# A minibinder against Fc gamma receptor III-A

The target is an Ig-like C2-type domain of human low affinity immunoglobulin gamma Fc region receptor III-A, which recognizes the Fc portion of IgG.

Target sequence: PKAVVFLEPQWYRVLEKDSVTLKCQGAYSPEDNSTQWFHNESLISSQASSYFIDAATVDDSGEYRCQTNLSTLSDPVQLEVH

Starting binder, 76 residues: SSEEEEQELIKERKAYMEQRSDYFLREFGKSKSEREKAVKEMKAEFSEMIYSVRADPELREFAMKQRARLLAAANQ

The site on the target combines strand residues Glu8, Arg13, Val14, Leu15, Phe52 and His82 with loop residues Pro9, Gln10, Trp11, Lys17, Asp18, Ser19 and Asp54. The binder meets it mainly through its first two helices and the loop after them.

All structures and outcomes here are computational predictions, not assay results. Each design is made from and compared with the reference, the best binder so far, initially the starting sequence.

## Around target Glu8

Relative to the reference, E6K+E48Q makes a better predicted binder. Binder Lys6 lies against target Leu15, as the glutamate did. On helix 2, Gln48 replaces an acid close to target Glu8 with an amide that touches and hydrogen-bonds to it. Relief of charge repulsion is the likely explanation, though neither edit is tested alone. Both carry forward.

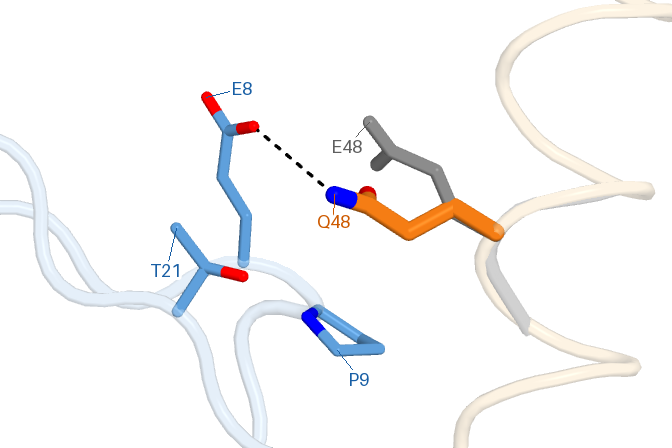
E48Q near target Glu8, Pro9 and Thr21, with the old side chain gray, the new one orange and target residues blue. These views use one predicted model apiece and draw its polar contacts as dashes; the discussion ignores those that don't recur across predictions.

When E12S+Q48M is modeled, the complex is essentially unaffected, and the reference stays. Binder Ser12 gives up a salt bridge to target Arg13, while Met48 loses the hydrogen bond but rests against target Glu8 and Pro9. Either those polar contacts are worth little, or the packing offsets their loss.

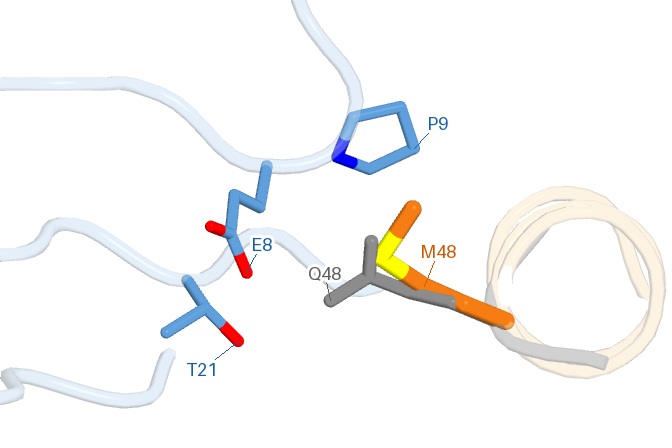
Q48M beside target Glu8, Pro9 and Thr21.

The A44R+D56N variant looks like a better binder in the prediction. Binder Ala44 had no consistent partner, whereas arginine reaches target Glu8 to form a salt bridge, although Gln48 stops packing there. Position 56 only grazes target Leu15 either way, so the new charge pair seems the likelier contributor. This design becomes the reference.

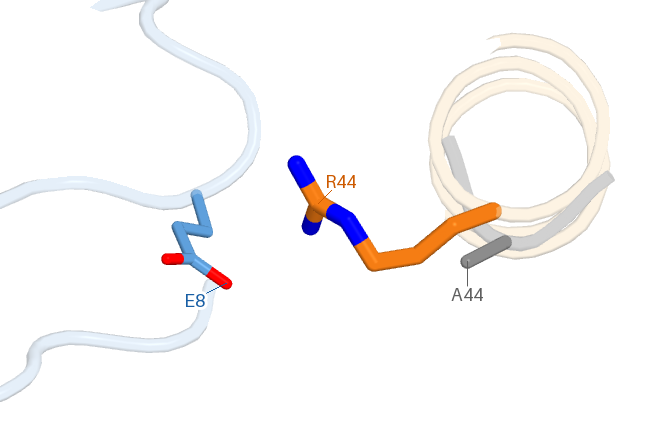
A44R with target Glu8.

## Target Leu15 and the periphery

L59K is likely a large setback for predicted binding, and is dropped. Binder Leu59, on helix 3, only brushes target Leu15, yet with lysine the binder cannot be placed reliably. So slight a contact does not explain this; perhaps the leucine supports the binder's own fold.

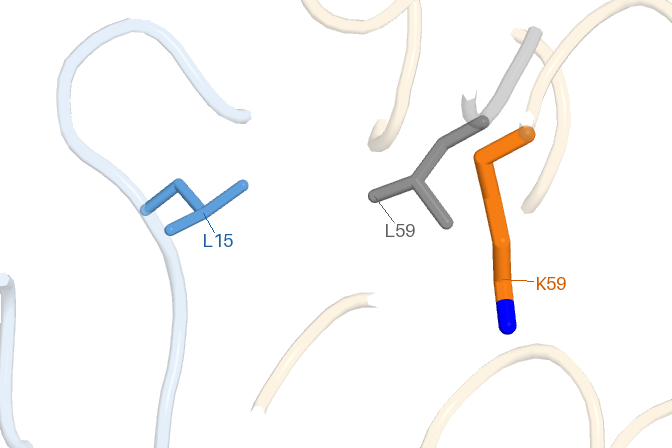
L59K next to target Leu15.

With E8Q in place, the modeled binder plausibly binds about the same. Neither side chain at this helix 1 position holds a contact with the target, and the reference is unchanged.

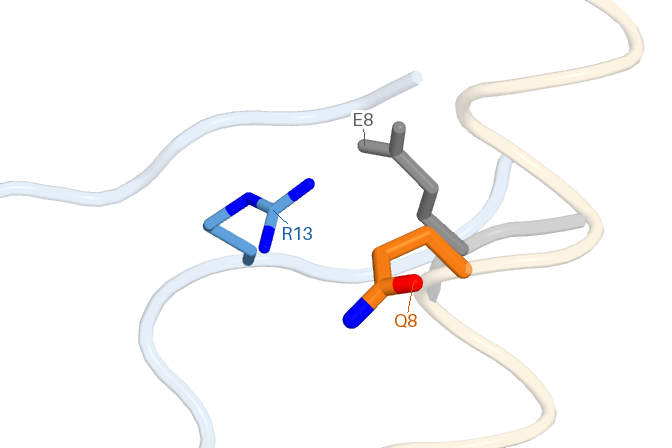
The binder's E8Q edit with target Arg13.

Relative to the reference, Y51K+L59N makes a far poorer predicted binder, with no dependable binding mode. It removes binder Tyr51, which lies against target Ser19 and hydrogen-bonds to target Asp54, and again puts a polar residue at 59. Either could be responsible, and neither is kept.

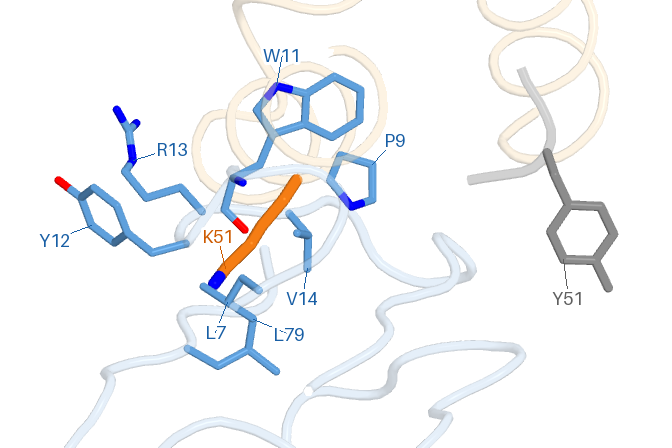
Y51K, with the variant laid onto the earlier design's pose, showing target residues including Pro9, Trp11, Tyr12 and Arg13.

When K6R is modeled, the complex is about as stable as before. Both long, positive side chains lean on target Leu15, presumably through their aliphatic stems. The binder keeps Lys6.

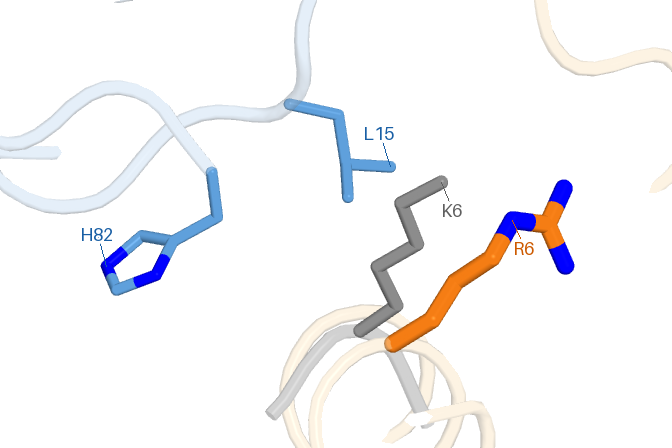
K6R with target Leu15 and His82.

## Target Trp11 and the adjoining strand

The I10Y+V53A variant looks like a worse binder in the model, and is set aside. Binder Tyr10 settles against target Leu15, which isoleucine only skimmed, but Lys6 loses its contact there. Meanwhile Ala53 gives up valine's packing against target Trp11 and merely grazes target Asp18. Less cover for the indole may be the cost, though the edits are not separated.

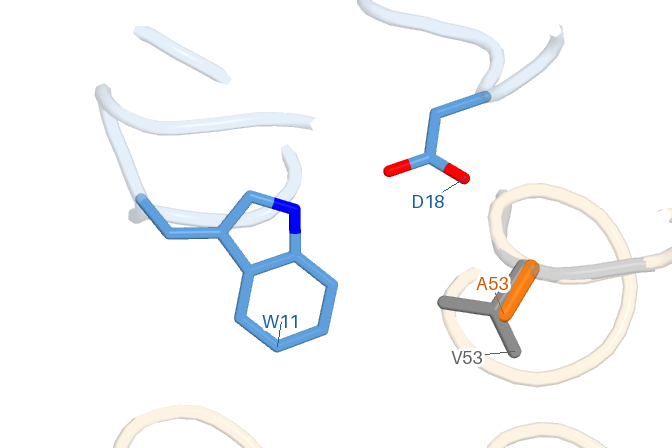
V53A with target Trp11 and Asp18.

R13G is likely a major setback, leaving no convincing predicted complex. Binder Arg13 does three jobs: it lies against target Trp11, hydrogen-bonds to the backbone of target Arg13, and forms a salt bridge with target Asp18. Glycine has no side chain for any of them and may also loosen helix 1. The arginine stays.

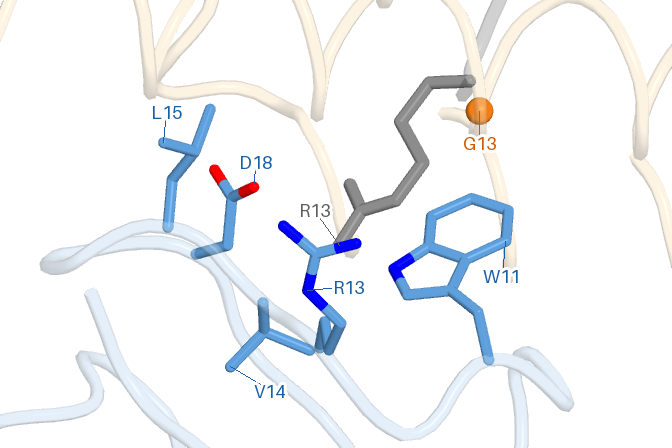
R13G among target Trp11, Arg13, Val14, Leu15 and Asp18.

With Y16D in place, the modeled binder plausibly binds better. Binder Tyr16 packed against target Trp11, whereas aspartate hydrogen-bonds to it. A carboxylate is a natural partner for the indole NH, and a smaller side chain may also fit more easily here. Asp16 joins the reference.

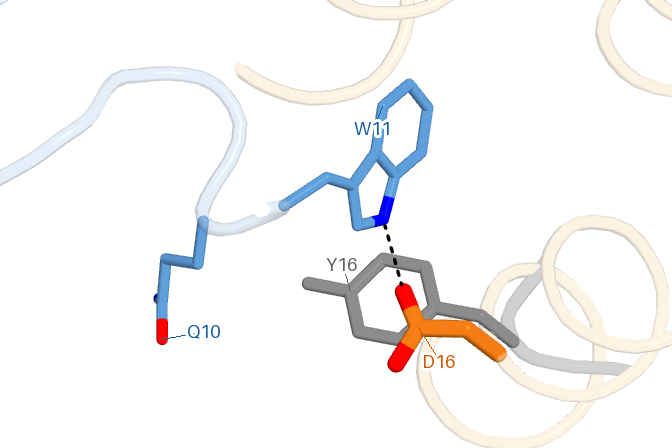
Y16D beside target Gln10 and Trp11.

Relative to that reference, R13M+A55Q makes a poorer predicted binder and is not retained. Binder Met13 still touches target Trp11 but lacks arginine's hydrogen bond and salt bridge. Gln55 rests on target Lys17 as alanine did, while neighboring Arg54 loses its hydrogen bond to the backbone of target Asp54. Packing alone seems insufficient at 13, although the loop edit may share the blame.

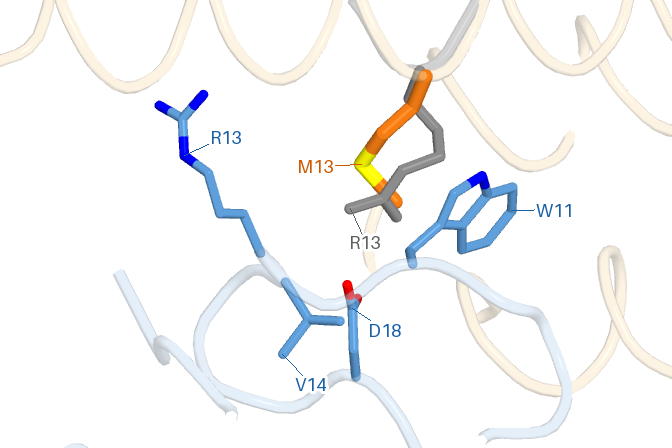
R13M with target Trp11, Arg13, Val14 and Asp18.

When L9R is modeled, the complex is strongly destabilized. Binder Leu9 sits across target Arg13, Val14, Leu15 and His82. Arginine keeps only the last two packing contacts and brings a positive charge close to target Arg13. Binder Lys6 also loses target Leu15, and Met49 loses target Pro9, suggesting that repulsion and poor fit disturb the wider interface. Leucine stays.

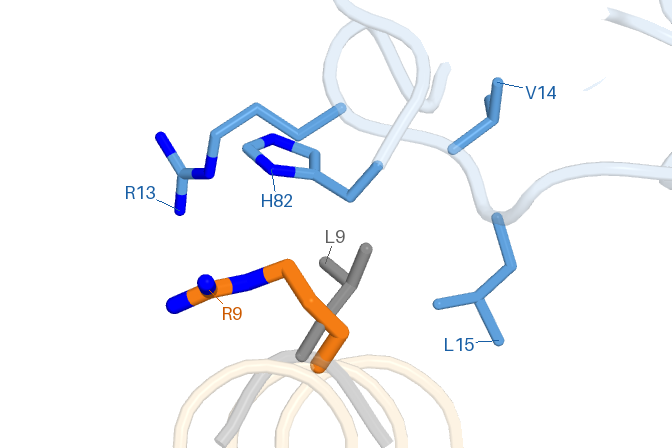
L9R with target Arg13, Val14, Leu15 and His82.

The M49Y variant looks like a better predicted binder and becomes the reference. Binder Tyr49 contacts target Pro9 and Trp11, as methionine did, but an aromatic face may suit those two rings better. Binder Asp16 now packs against target Trp11 instead of hydrogen-bonding to it, so that bond appears dispensable in this setting.

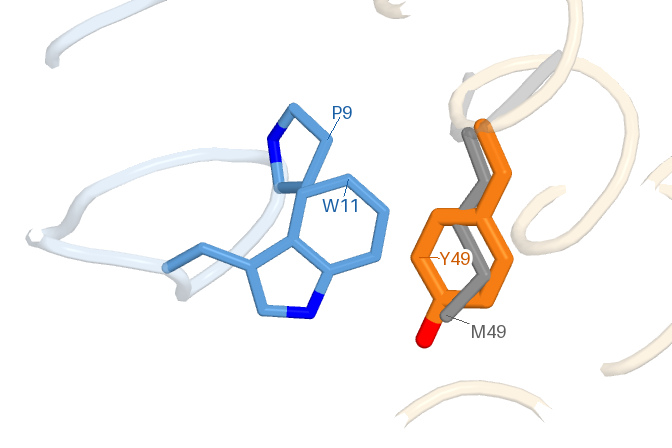
M49Y with target Pro9 and Trp11.

L9W+R13L is likely a severe setback for computed binding, and is discarded. No reliable arrangement emerges, so there are no new contacts to read. Tryptophan may be too bulky for binder Leu9's seat on the strand, and leucine cannot make arginine's hydrogen bond to the backbone of target Arg13.

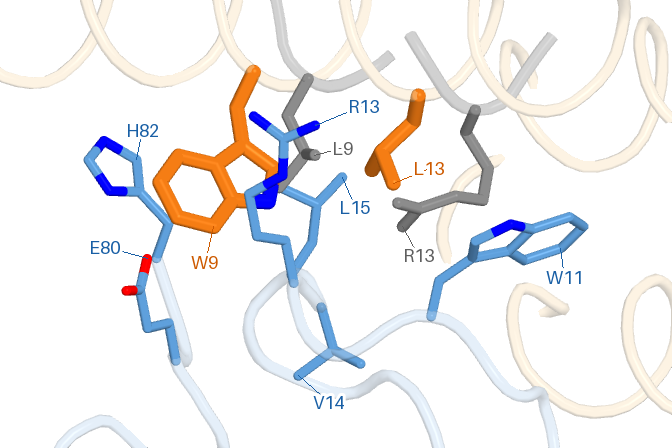
L9W+R13L with target Trp11, Arg13, Val14, Leu15, Glu80 and His82.

## The binder's loop and helix 1

With R54P in place, the modeled binder plausibly binds far worse and finds no well-defined position. Proline removes both the salt bridge from binder Arg54 to target Asp54 and the hydrogen bond to that residue's backbone. Its ring may also distort the loop. Arg54 is retained.

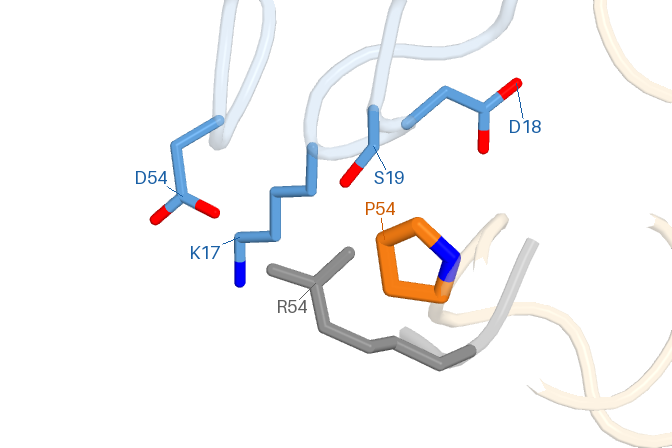
R54P near target Lys17, Asp18, Ser19 and Asp54.

Relative to the reference, R13E+D16I makes a much poorer predicted binder, whose placement is uncertain. Both replaced residues touch target Trp11, and binder Arg13 also hydrogen-bonds to the target backbone. Glutamate cannot donate that bond and might repel target Asp18, while isoleucine's share is unknown. Neither edit carries forward.

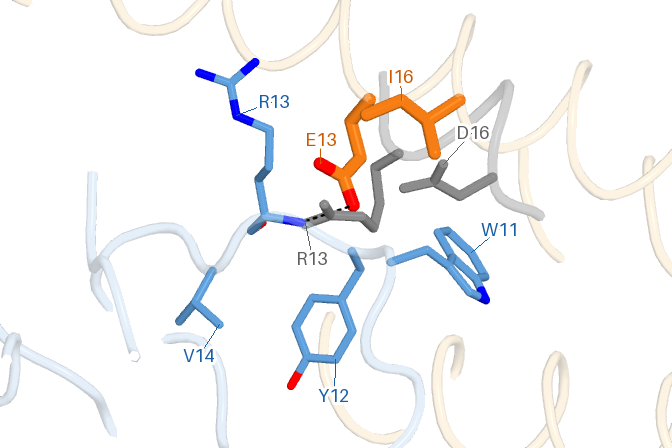
R13E+D16I with target Trp11, Tyr12, Arg13 and Val14.

When E18Q is modeled, the complex is essentially unchanged. Binder position 18 has no persistent target contact as either acid or amide, and the reference stands.

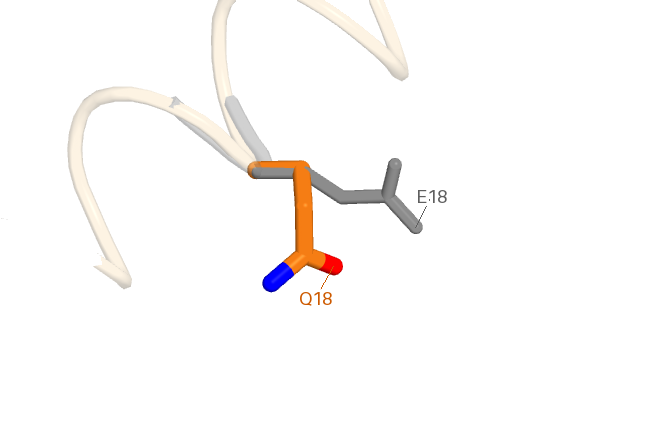
E18Q, with no target residue close enough to be drawn.

## The interface as a whole

The best design carries E6K+Y16D+A44R+E48Q+M49Y+D56N. It is predicted to bind far better than the start, with a confidently modeled interface.

Final sequence: SSEEEKQELIKERKADMEQRSDYFLREFGKSKSEREKAVKEMKREFSQYIYSVRANPELREFAMKQRARLLAAANQ

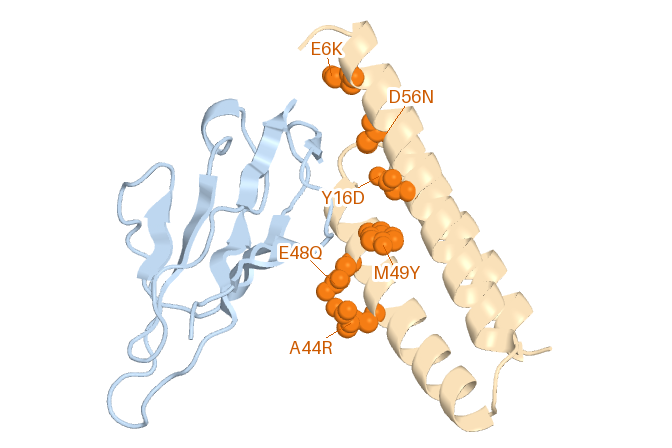
The final complex, with the target pale blue, the binder pale orange and side chains that differ from the start as orange spheres.

The predictions favor a binder that surrounds target Trp11, here with Arg13, Asp16, Met17, Tyr49 and Val53. Binder position 13 does best as arginine, which combines packing with a hydrogen bond to the target backbone; every design replacing it fares worse. Aspartate is preferred over tyrosine at 16, and tyrosine over methionine at 49. Against the adjoining target strand, leucine is the favored residue at binder position 9.

Opposite target Glu8, the favored combination is a positive side chain at binder position 44 and an uncharged one at 48. Target Asp54 is met by binder Tyr51 and Arg54, while binder Ser52, never varied, hydrogen-bonds to the backbone of target Ser19.

Conservative edits at binder positions 6, 8 and 18 make little predicted difference. The models argue against arginine at 9, glycine at 13, proline at 54 and lysine at 59, and, less directly because the edits come in pairs, against tryptophan at 9, lysine at 51 and alanine at 53.